Side-chain swaps in an antibody Fv against a DUF4253 protein

The target is a DUF4253 domain-containing protein from unclassified Nocardiopsis.

Target sequence (residues cited without a prefix): MNTEEAVERLEEHITNTVAVLPETLELEPVGPVIKGASCDDPTDGGSQDRVMAARSYWLTGLPVEDNEANAELLHQYWTDHGYVMVHDDRPDDMYIAVRNEEDAFSLALRSNIDGKLSISASSPCFWPEGTPPA

Starting Fv (heavy chain H:, light chain L:, each numbered sequentially): VH: EVKLEESGGGLVQPGGSMKLSCAASGFKRLDFWNDWVRQSPEKGLEWVAEIWSMLGTTAIHYAESVKGRFTVSRDDSKSSVYLQMNSLRAEDTGIYYCSGGALEYWGQGTLVTVSA VL: QVVLTQSPGIMSASPGEKVTITCSASSSVDYIYWFQQKPGTSPKLWIYSTHTLMSGVPARFRGSGSGTSYSLTISRMEAEDAATYYCQQFDDYTYTFGGGTKLEIK

This is the structural model for those sequences.
Amino acid sequence: MNTEEAVERLEEHITNTVAVLPETLELEPVGPVIKGASCDDPTDGGSQDRVMAARSYWLTGLPVEDNEANAELLHQYWTDHGYVMVHDDRPDDMYIAVRNEEDAFSLALRSNIDGKLSISASSPCFWPEGTPPA
Amino acid sequence: EVKLEESGGGLVQPGGSMKLSCAASGFKRLDFWNDWVRQSPEKGLEWVAEIWSMLGTTAIHYAESVKGRFTVSRDDSKSSVYLQMNSLRAEDTGIYYCSGGALEYWGQGTLVTVSA
Amino acid sequence: QVVLTQSPGIMSASPGEKVTITCSASSSVDYIYWFQQKPGTSPKLWIYSTHTLMSGVPARFRGSGSGTSYSLTISRMEAEDAATYYCQQFDDYTYTFGGGTKLEIK
Repeated sequence: MNTEEAVERLEEHITNTVAVLPETLELEPVGPVIKGASCDDPTDGGSQDRVMAARSYWLTGLPVEDNEANAELLHQYWTDHGYVMVHDDRPDDMYIAVRNEEDAFSLALRSNIDGKLSISASSPCFWPEGTPPA
Repeated sequence: EVKLEESGGGLVQPGGSMKLSCAASGFKRLDFWNDWVRQSPEKGLEWVAEIWSMLGTTAIHYAESVKGRFTVSRDDSKSSVYLQMNSLRAEDTGIYYCSGGALEYWGQGTLVTVSA
Repeated sequence: QVVLTQSPGIMSASPGEKVTITCSASSSVDYIYWFQQKPGTSPKLWIYSTHTLMSGVPARFRGSGSGTSYSLTISRMEAEDAATYYCQQFDDYTYTFGGGTKLEIK
């Protein structure tokens, strides 16, 4: 998996995940797309010459009063589609984080202080050209 | 309430080193994005560095003006972000703000003065 | 790198006047963010994603624009609106800011 493929998979994970939300949903970027950045994952034992990709969106077009119901839709989708629950801090904090068992991509749902939801996705560390250097 | 507090600024000679700290409170964990931005009369607002981290995977970026001289890091157990600044120059003088959430939240800043 | 040019650099407005601050980008950008800064304080995110007001921002503020031309508008100037306003954009890995517009009350 190279950088371009990793970014495509981030978007696919996000698109598939948010498809369970109401049709009024619109995605707006939160900060830049991260690609080609030096990757440091102390839990995987891999080389720091690898890179990672990540992307976040605001989930707009959703009433704040529906946040708990919408979070439950995402929790159910993730549970049903091969994601392992890493965090679910509700009701104390609107924070759900998951990892896909097949490809090791991670996703998280959070709210800001105004109750506005965002969805984030990150890749595991990978080689920018898809394979280790010779 | 989210609160970011910078510390560690002060007066330093050119070529010197300084480490800034940013302590976060009011959230259970640091934001995925944490950035340093500096402000001076000559250059205005200037982004310096970003550290992204989600579930143990970390990505780091620097402005070209500081690459090789500055190191950003984070410690989730202390809800803190750090900026190690080496080989300081007069043009590094300014107020240094830490921020979270892709510049959504800002601390009050800490003054760094690089002067002979 | 995208350069953001704000205009004017300084302006004054009487209470009740309409205020428009512009932000010009050297190349097309997707979104502009606006920050408000008062003396002795840090910048505060004021308008994000070009149009959307942060919580607590009065409804008299509006963000607009696309491509290379963006603006922040205050429909009726109030004394508390006196501040410096910065536009900001990001690309793949960098954030860039405009030079600021200092808005003073007459």

All structures and binding effects here are computed predictions, and none has been measured.

Round 1 swaps in H:L30F and H:D31S, which leave predicted affinity about the same. Both CDR-H1 residues start out only grazing R110. H:F30 hydrogen-bonds to it, but through backbone, so the ring has no evident role, and H:S31 remains marginal. The starting design stays the reference.

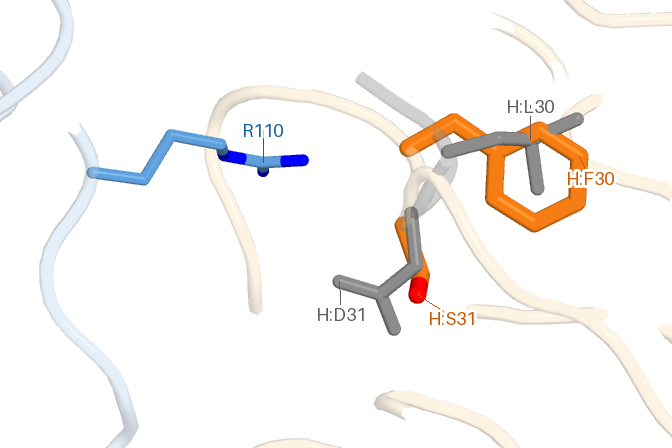
H:L30F and H:D31S beside R110, with old side chains gray, new ones orange and target residues blue. Here and below, any dashes link polar atoms that lie close in one sampled model; some don't hold up in repeat predictions, and the text doesn't count them.

Round 2 tries H:F32W with L:Y93Q, and the model reports essentially unaltered binding. In CDR-H1, the larger ring keeps A108, R110 and S120 while trading Y95 for S118 and I119. In CDR-L3, glutamine gives up the tyrosine's packing against I34 and K35 and its hydrogen bonds to target backbone. The effects may offset each other, or both may be small. Neither swap is kept.

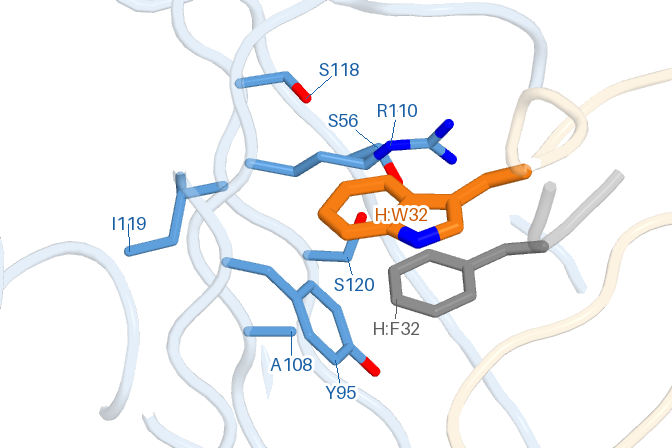
H:F32W among Y95, A108, R110, S118, I119 and S120.

Round 3 examines H:L30D with L:F90G, and the result is a large predicted loss in binding relative to the reference. Glycine removes the CDR-L3 ring that covers G31 and P32. H:D30 gains a hydrogen bond to H87, but neighbouring H:R29 loses Y95 and its salt bridges to D89 and D93, although H:K28 picks up D93. Either disruption could be costly, and both swaps are dropped.

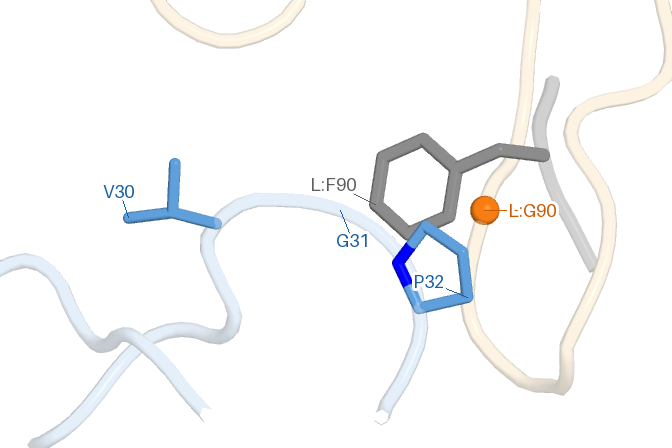
L:F90G next to V30, G31 and P32.

In round 4, under H:M54L and L:F90W, the interface is predicted to become stronger. Tryptophan extends the cover over G31 and P32 to V30, suggesting that this loop suits a broad, flat partner. In CDR-H2, leucine retains S106, L107 and S122, exchanging S120 and A121 for A108. H:R29 also moves away from the like-charged R110 and engages H87, at the expense of D93. The credit cannot be divided, and both swaps enter the reference.

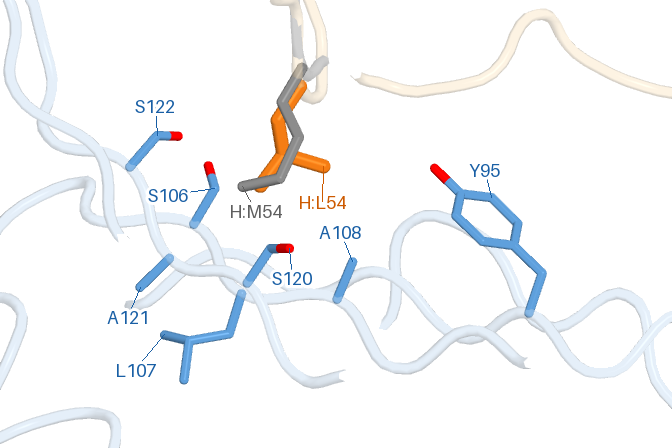
H:M54L against S106, L107, A108 and S120 to S122.

Round 5 introduces H:L55I and H:E104H, which decrease predicted affinity. In CDR-H2, isoleucine still meets V86 and A97 but loses S106 and R99, including a backbone hydrogen bond to the latter. Branching nearer the backbone may fit this spot less well. In CDR-H3, histidine leaves N112 to lie against W58 and hydrogen-bond with it. The reference stands.

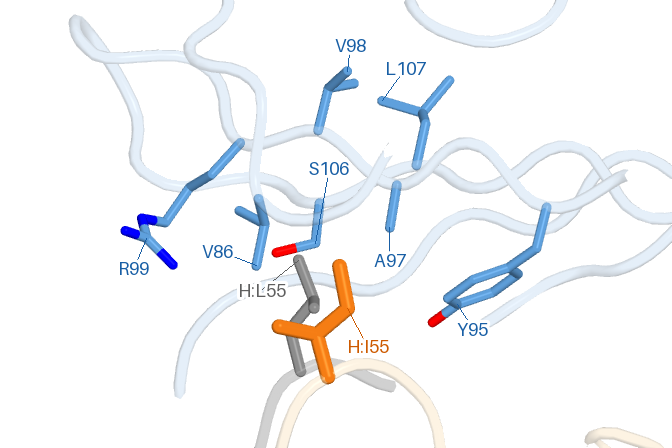
H:L55I with V86, A97, R99 and S106.

Round 6 tries H:L54Y with L:Y93H, and the model reports severely impaired binding. The new contacts alone do not explain this: H:Y54 hydrogen-bonds to the backbone of A108, and L:H93 to that of V33 and K35. However, the bonds from H:L55 to R99 and from H:T58 to D40 disappear, so the bulky tyrosine may displace CDR-H2. The pair is discarded.

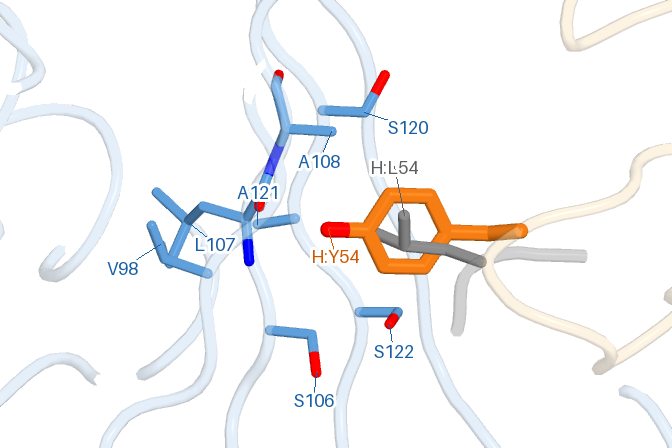
H:L54Y amid S106, A108, S120 and S122.

Round 7 examines H:L54Y with L:S55D, and computed binding falls far below the reference. The tyrosine now holds only A108 and S122, and H:L55 again loses its bond to R99. In CDR-L2, aspartate puts a negative charge beside D114, which serine merely brushed. Repulsion may contribute, though two large losses sharing H:L54Y cast suspicion on the tyrosine. Neither swap is kept.

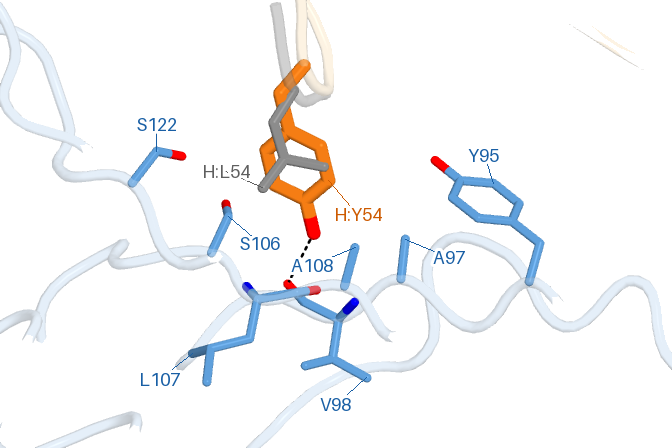
H:L54Y with S106, L107, A108 and S122.

In round 8, under H:D31P and H:E104A, the interface is expected to become weaker. In the current reference H:D31 forms a salt bridge with R110, which proline cannot make. Alanine is too short to reach N112 as glutamate does, and finds no other steady partner. Either loss could account for the result, and the reference is unchanged.

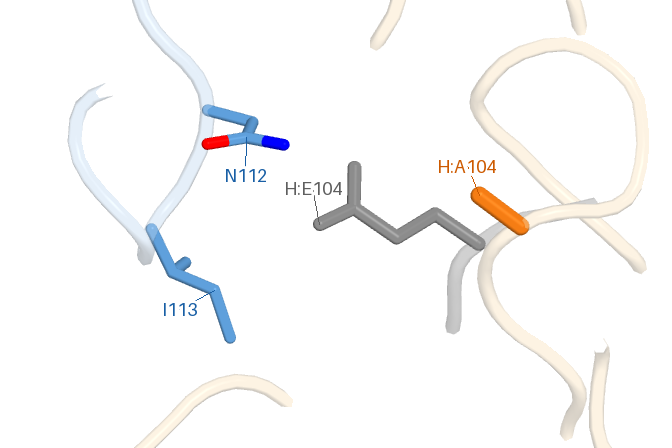
H:E104A near N112 and I113.

Round 9 makes the swaps H:T57I and H:E104D, which do not appreciably alter predicted affinity. The CDR-H2 isoleucine rests against D41 where threonine met M52, and the shorter aspartate only skims W58 and N112. Added contact from H:W33 to G31, P32 and I34 may compensate. Neither swap carries forward.

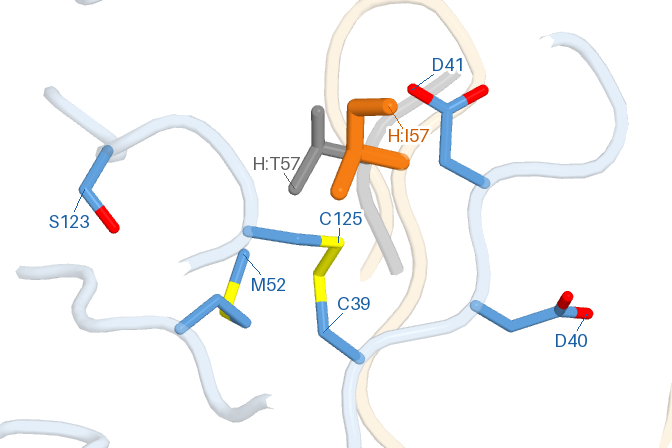
H:T57I near D40, D41, M52 and C125.

Round 10 tries H:L54W with H:G56L, and modelled binding is much worse. Tryptophan keeps the leucine's partners and adds S120 and A121, while H:L56 hardly reaches D40. Elsewhere H:R29 loses H87 and H:W33 loses S56. A large ring can touch more surface while unseating its neighbours, and replacing glycine may also strain CDR-H2. The reference stands.

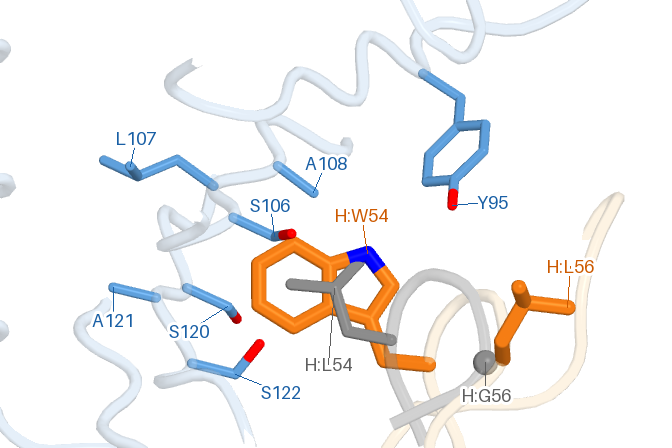
H:L54W and H:G56L with S106 to A108 and S120 to S122.

Round 11 examines H:L30E with H:W33F, and the prediction is a large loss in binding against the reference. H:E30 lacks the backbone hydrogen bond that H:L30 now makes to R110. The smaller H:F33 scarcely reaches V30 and S56, where tryptophan sits snugly. An unfilled gap is a plausible cause, as is an added acid in a loop that faces D89 and D93. Both swaps are dropped.

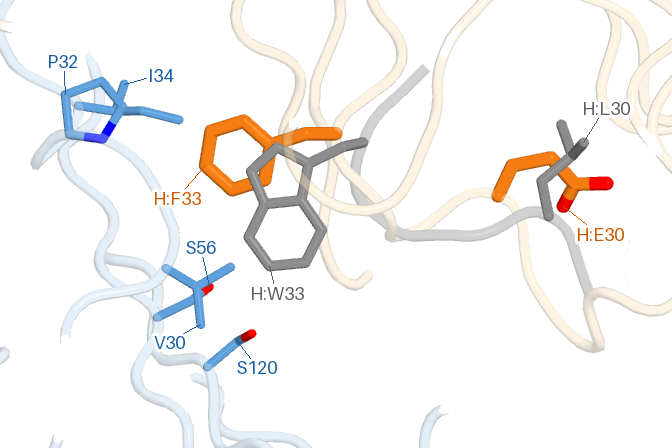
H:W33F and H:L30E, with V30, P32, I34 and S56.

In round 12, under H:W33Y and H:W52F, the modelled interface becomes stronger. H:Y33 gives up V30 but stays against S56 and hydrogen-bonds to it, an option phenylalanine lacks. In CDR-H2, H:F52 lets go of S122 yet still covers the hydrophobic patch of I34, M52 and A54. The hydroxyl is an attractive explanation, though it is not tested alone. Both swaps join the reference.

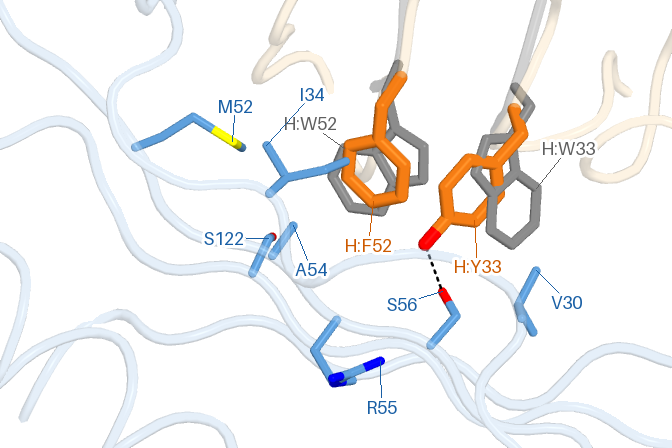
H:W52F and H:W33Y facing I34, M52, A54 and S56.

Round 13 introduces H:R29H and H:E104D, which leave computed affinity roughly where it is. Histidine preserves contact with H87, Y95 and R110, and replaces the D89 salt bridge with a hydrogen bond. Aspartate keeps a hydrogen bond to N112, shedding both the W58 contact and an unfavorable closeness to D114. Both look like workable substitutes, but the reference stays.

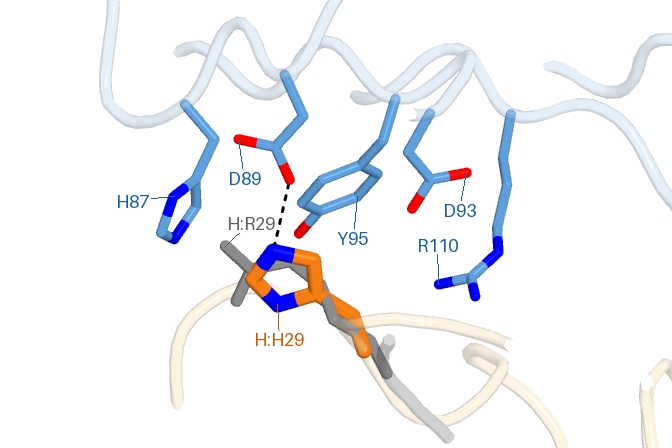
H:R29H among H87, D89, Y95 and R110.

Round 14 tries H:L55H with L:Y93W, and the model returns sharply impaired binding. The contacts offer little explanation. Histidine meets V86 and A97 just as leucine does, and tryptophan gains P32, I34 and A37 where tyrosine only grazes K35. Burying a polar ring against nonpolar side chains may be costly, and H:T58 loses its backbone bond with D40. The pair is discarded.

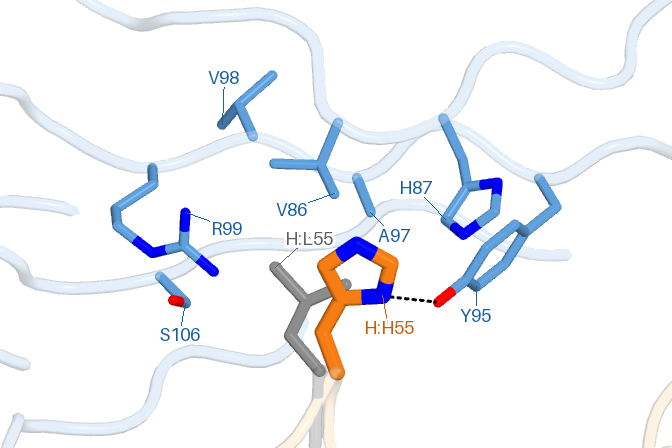
H:L55H beside V86, A97 and R99.

Round 15 examines H:L30Y with H:T57F, and predicted binding drops below the reference. H:Y30 simply retains the backbone bond to R110. H:F57 reaches beyond M52 to P124 and C125, but adjacent H:T58 loses its bond with D40, and H:E104 loses W58. The extra bulk may shift CDR-H2, though the cause is unresolved. Neither swap is kept.

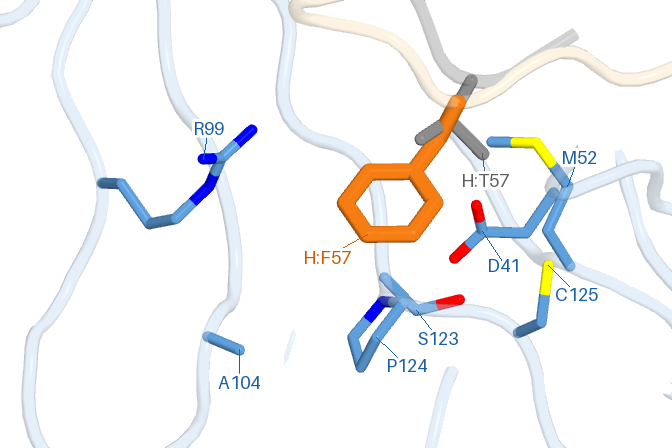
H:T57F with M52, P124 and C125.

In round 16, under H:D31P and H:A102F, the interface is predicted to become stronger. In CDR-H3, alanine hardly reaches V30, whereas phenylalanine lies across V30, G31 and P32. L:Y93 also settles against P32 and I34. Unlike in round 8, H:D31 has no salt bridge to lose, and proline is equally marginal at R110. The new ring is the likelier contributor, but proline could help by stiffening CDR-H1. Both swaps are kept.

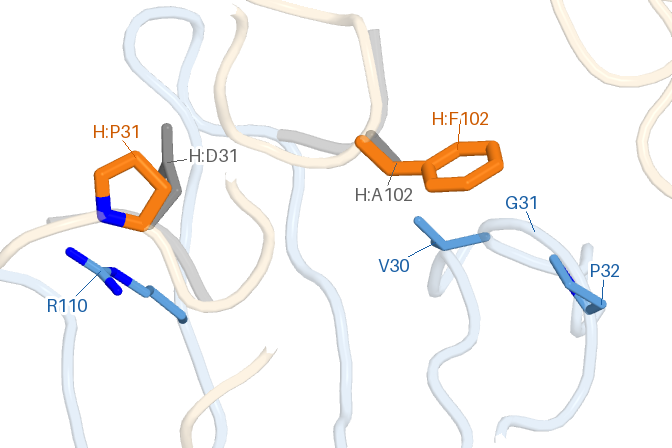
H:A102F and H:D31P with V30, G31, P32 and R110.

The best design overall carries H:D31P, H:W33Y, H:W52F, H:M54L, H:A102F and L:F90W. It is predicted to bind far better than the start, with a confidently modelled interface.

Final sequence: VH: EVKLEESGGGLVQPGGSMKLSCAASGFKRLPFYNDWVRQSPEKGLEWVAEIFSLLGTTAIHYAESVKGRFTVSRDDSKSSVYLQMNSLRAEDTGIYYCSGGFLEYWGQGTLVTVSA VL: QVVLTQSPGIMSASPGEKVTITCSASSSVDYIYWFQQKPGTSPKLWIYSTHTLMSGVPARFRGSGSGTSYSLTISRMEAEDAATYYCQQWDDYTYTFGGGTKLEIK

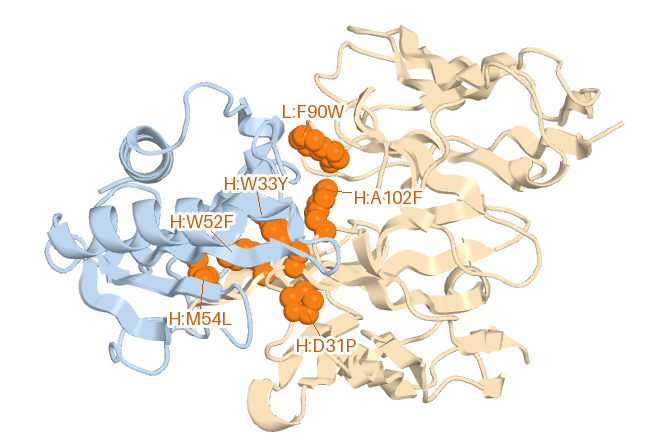
The final complex, with the target pale blue, the binder pale orange and side chains that differ from the start as orange spheres.

The predictions favor aromatic cover over the target's V30, G31 and P32 loop, supplied by H:F102 and L:W90 with support from L:Y93 and L:Y95. On the strands, they favor a ring that can hydrogen-bond to S56 at H:33, a hydrophobic ring over I34, M52 and A54 at H:52, and an aromatic beside A108 and R110 at H:32. Leucine suits both H:54, over S106 and S122, and H:55, over V86 and A97. Among the polar contacts, arginine or histidine at H:29 serves H87 and D89, while glutamate or aspartate at H:104 serves N112.

The predictions disfavor designs with large aromatics at H:54, isoleucine or histidine at H:55, acids at H:30 or L:55, phenylalanine at H:33 or H:57, alanine or histidine at H:104, or glycine at L:90. Because every swap comes paired with another, these position-by-position preferences are inferences. Added bulk appears to help over the target loop around P32, whereas in CDR-H2 it often accompanies weaker predicted binding even when it touches more of the target.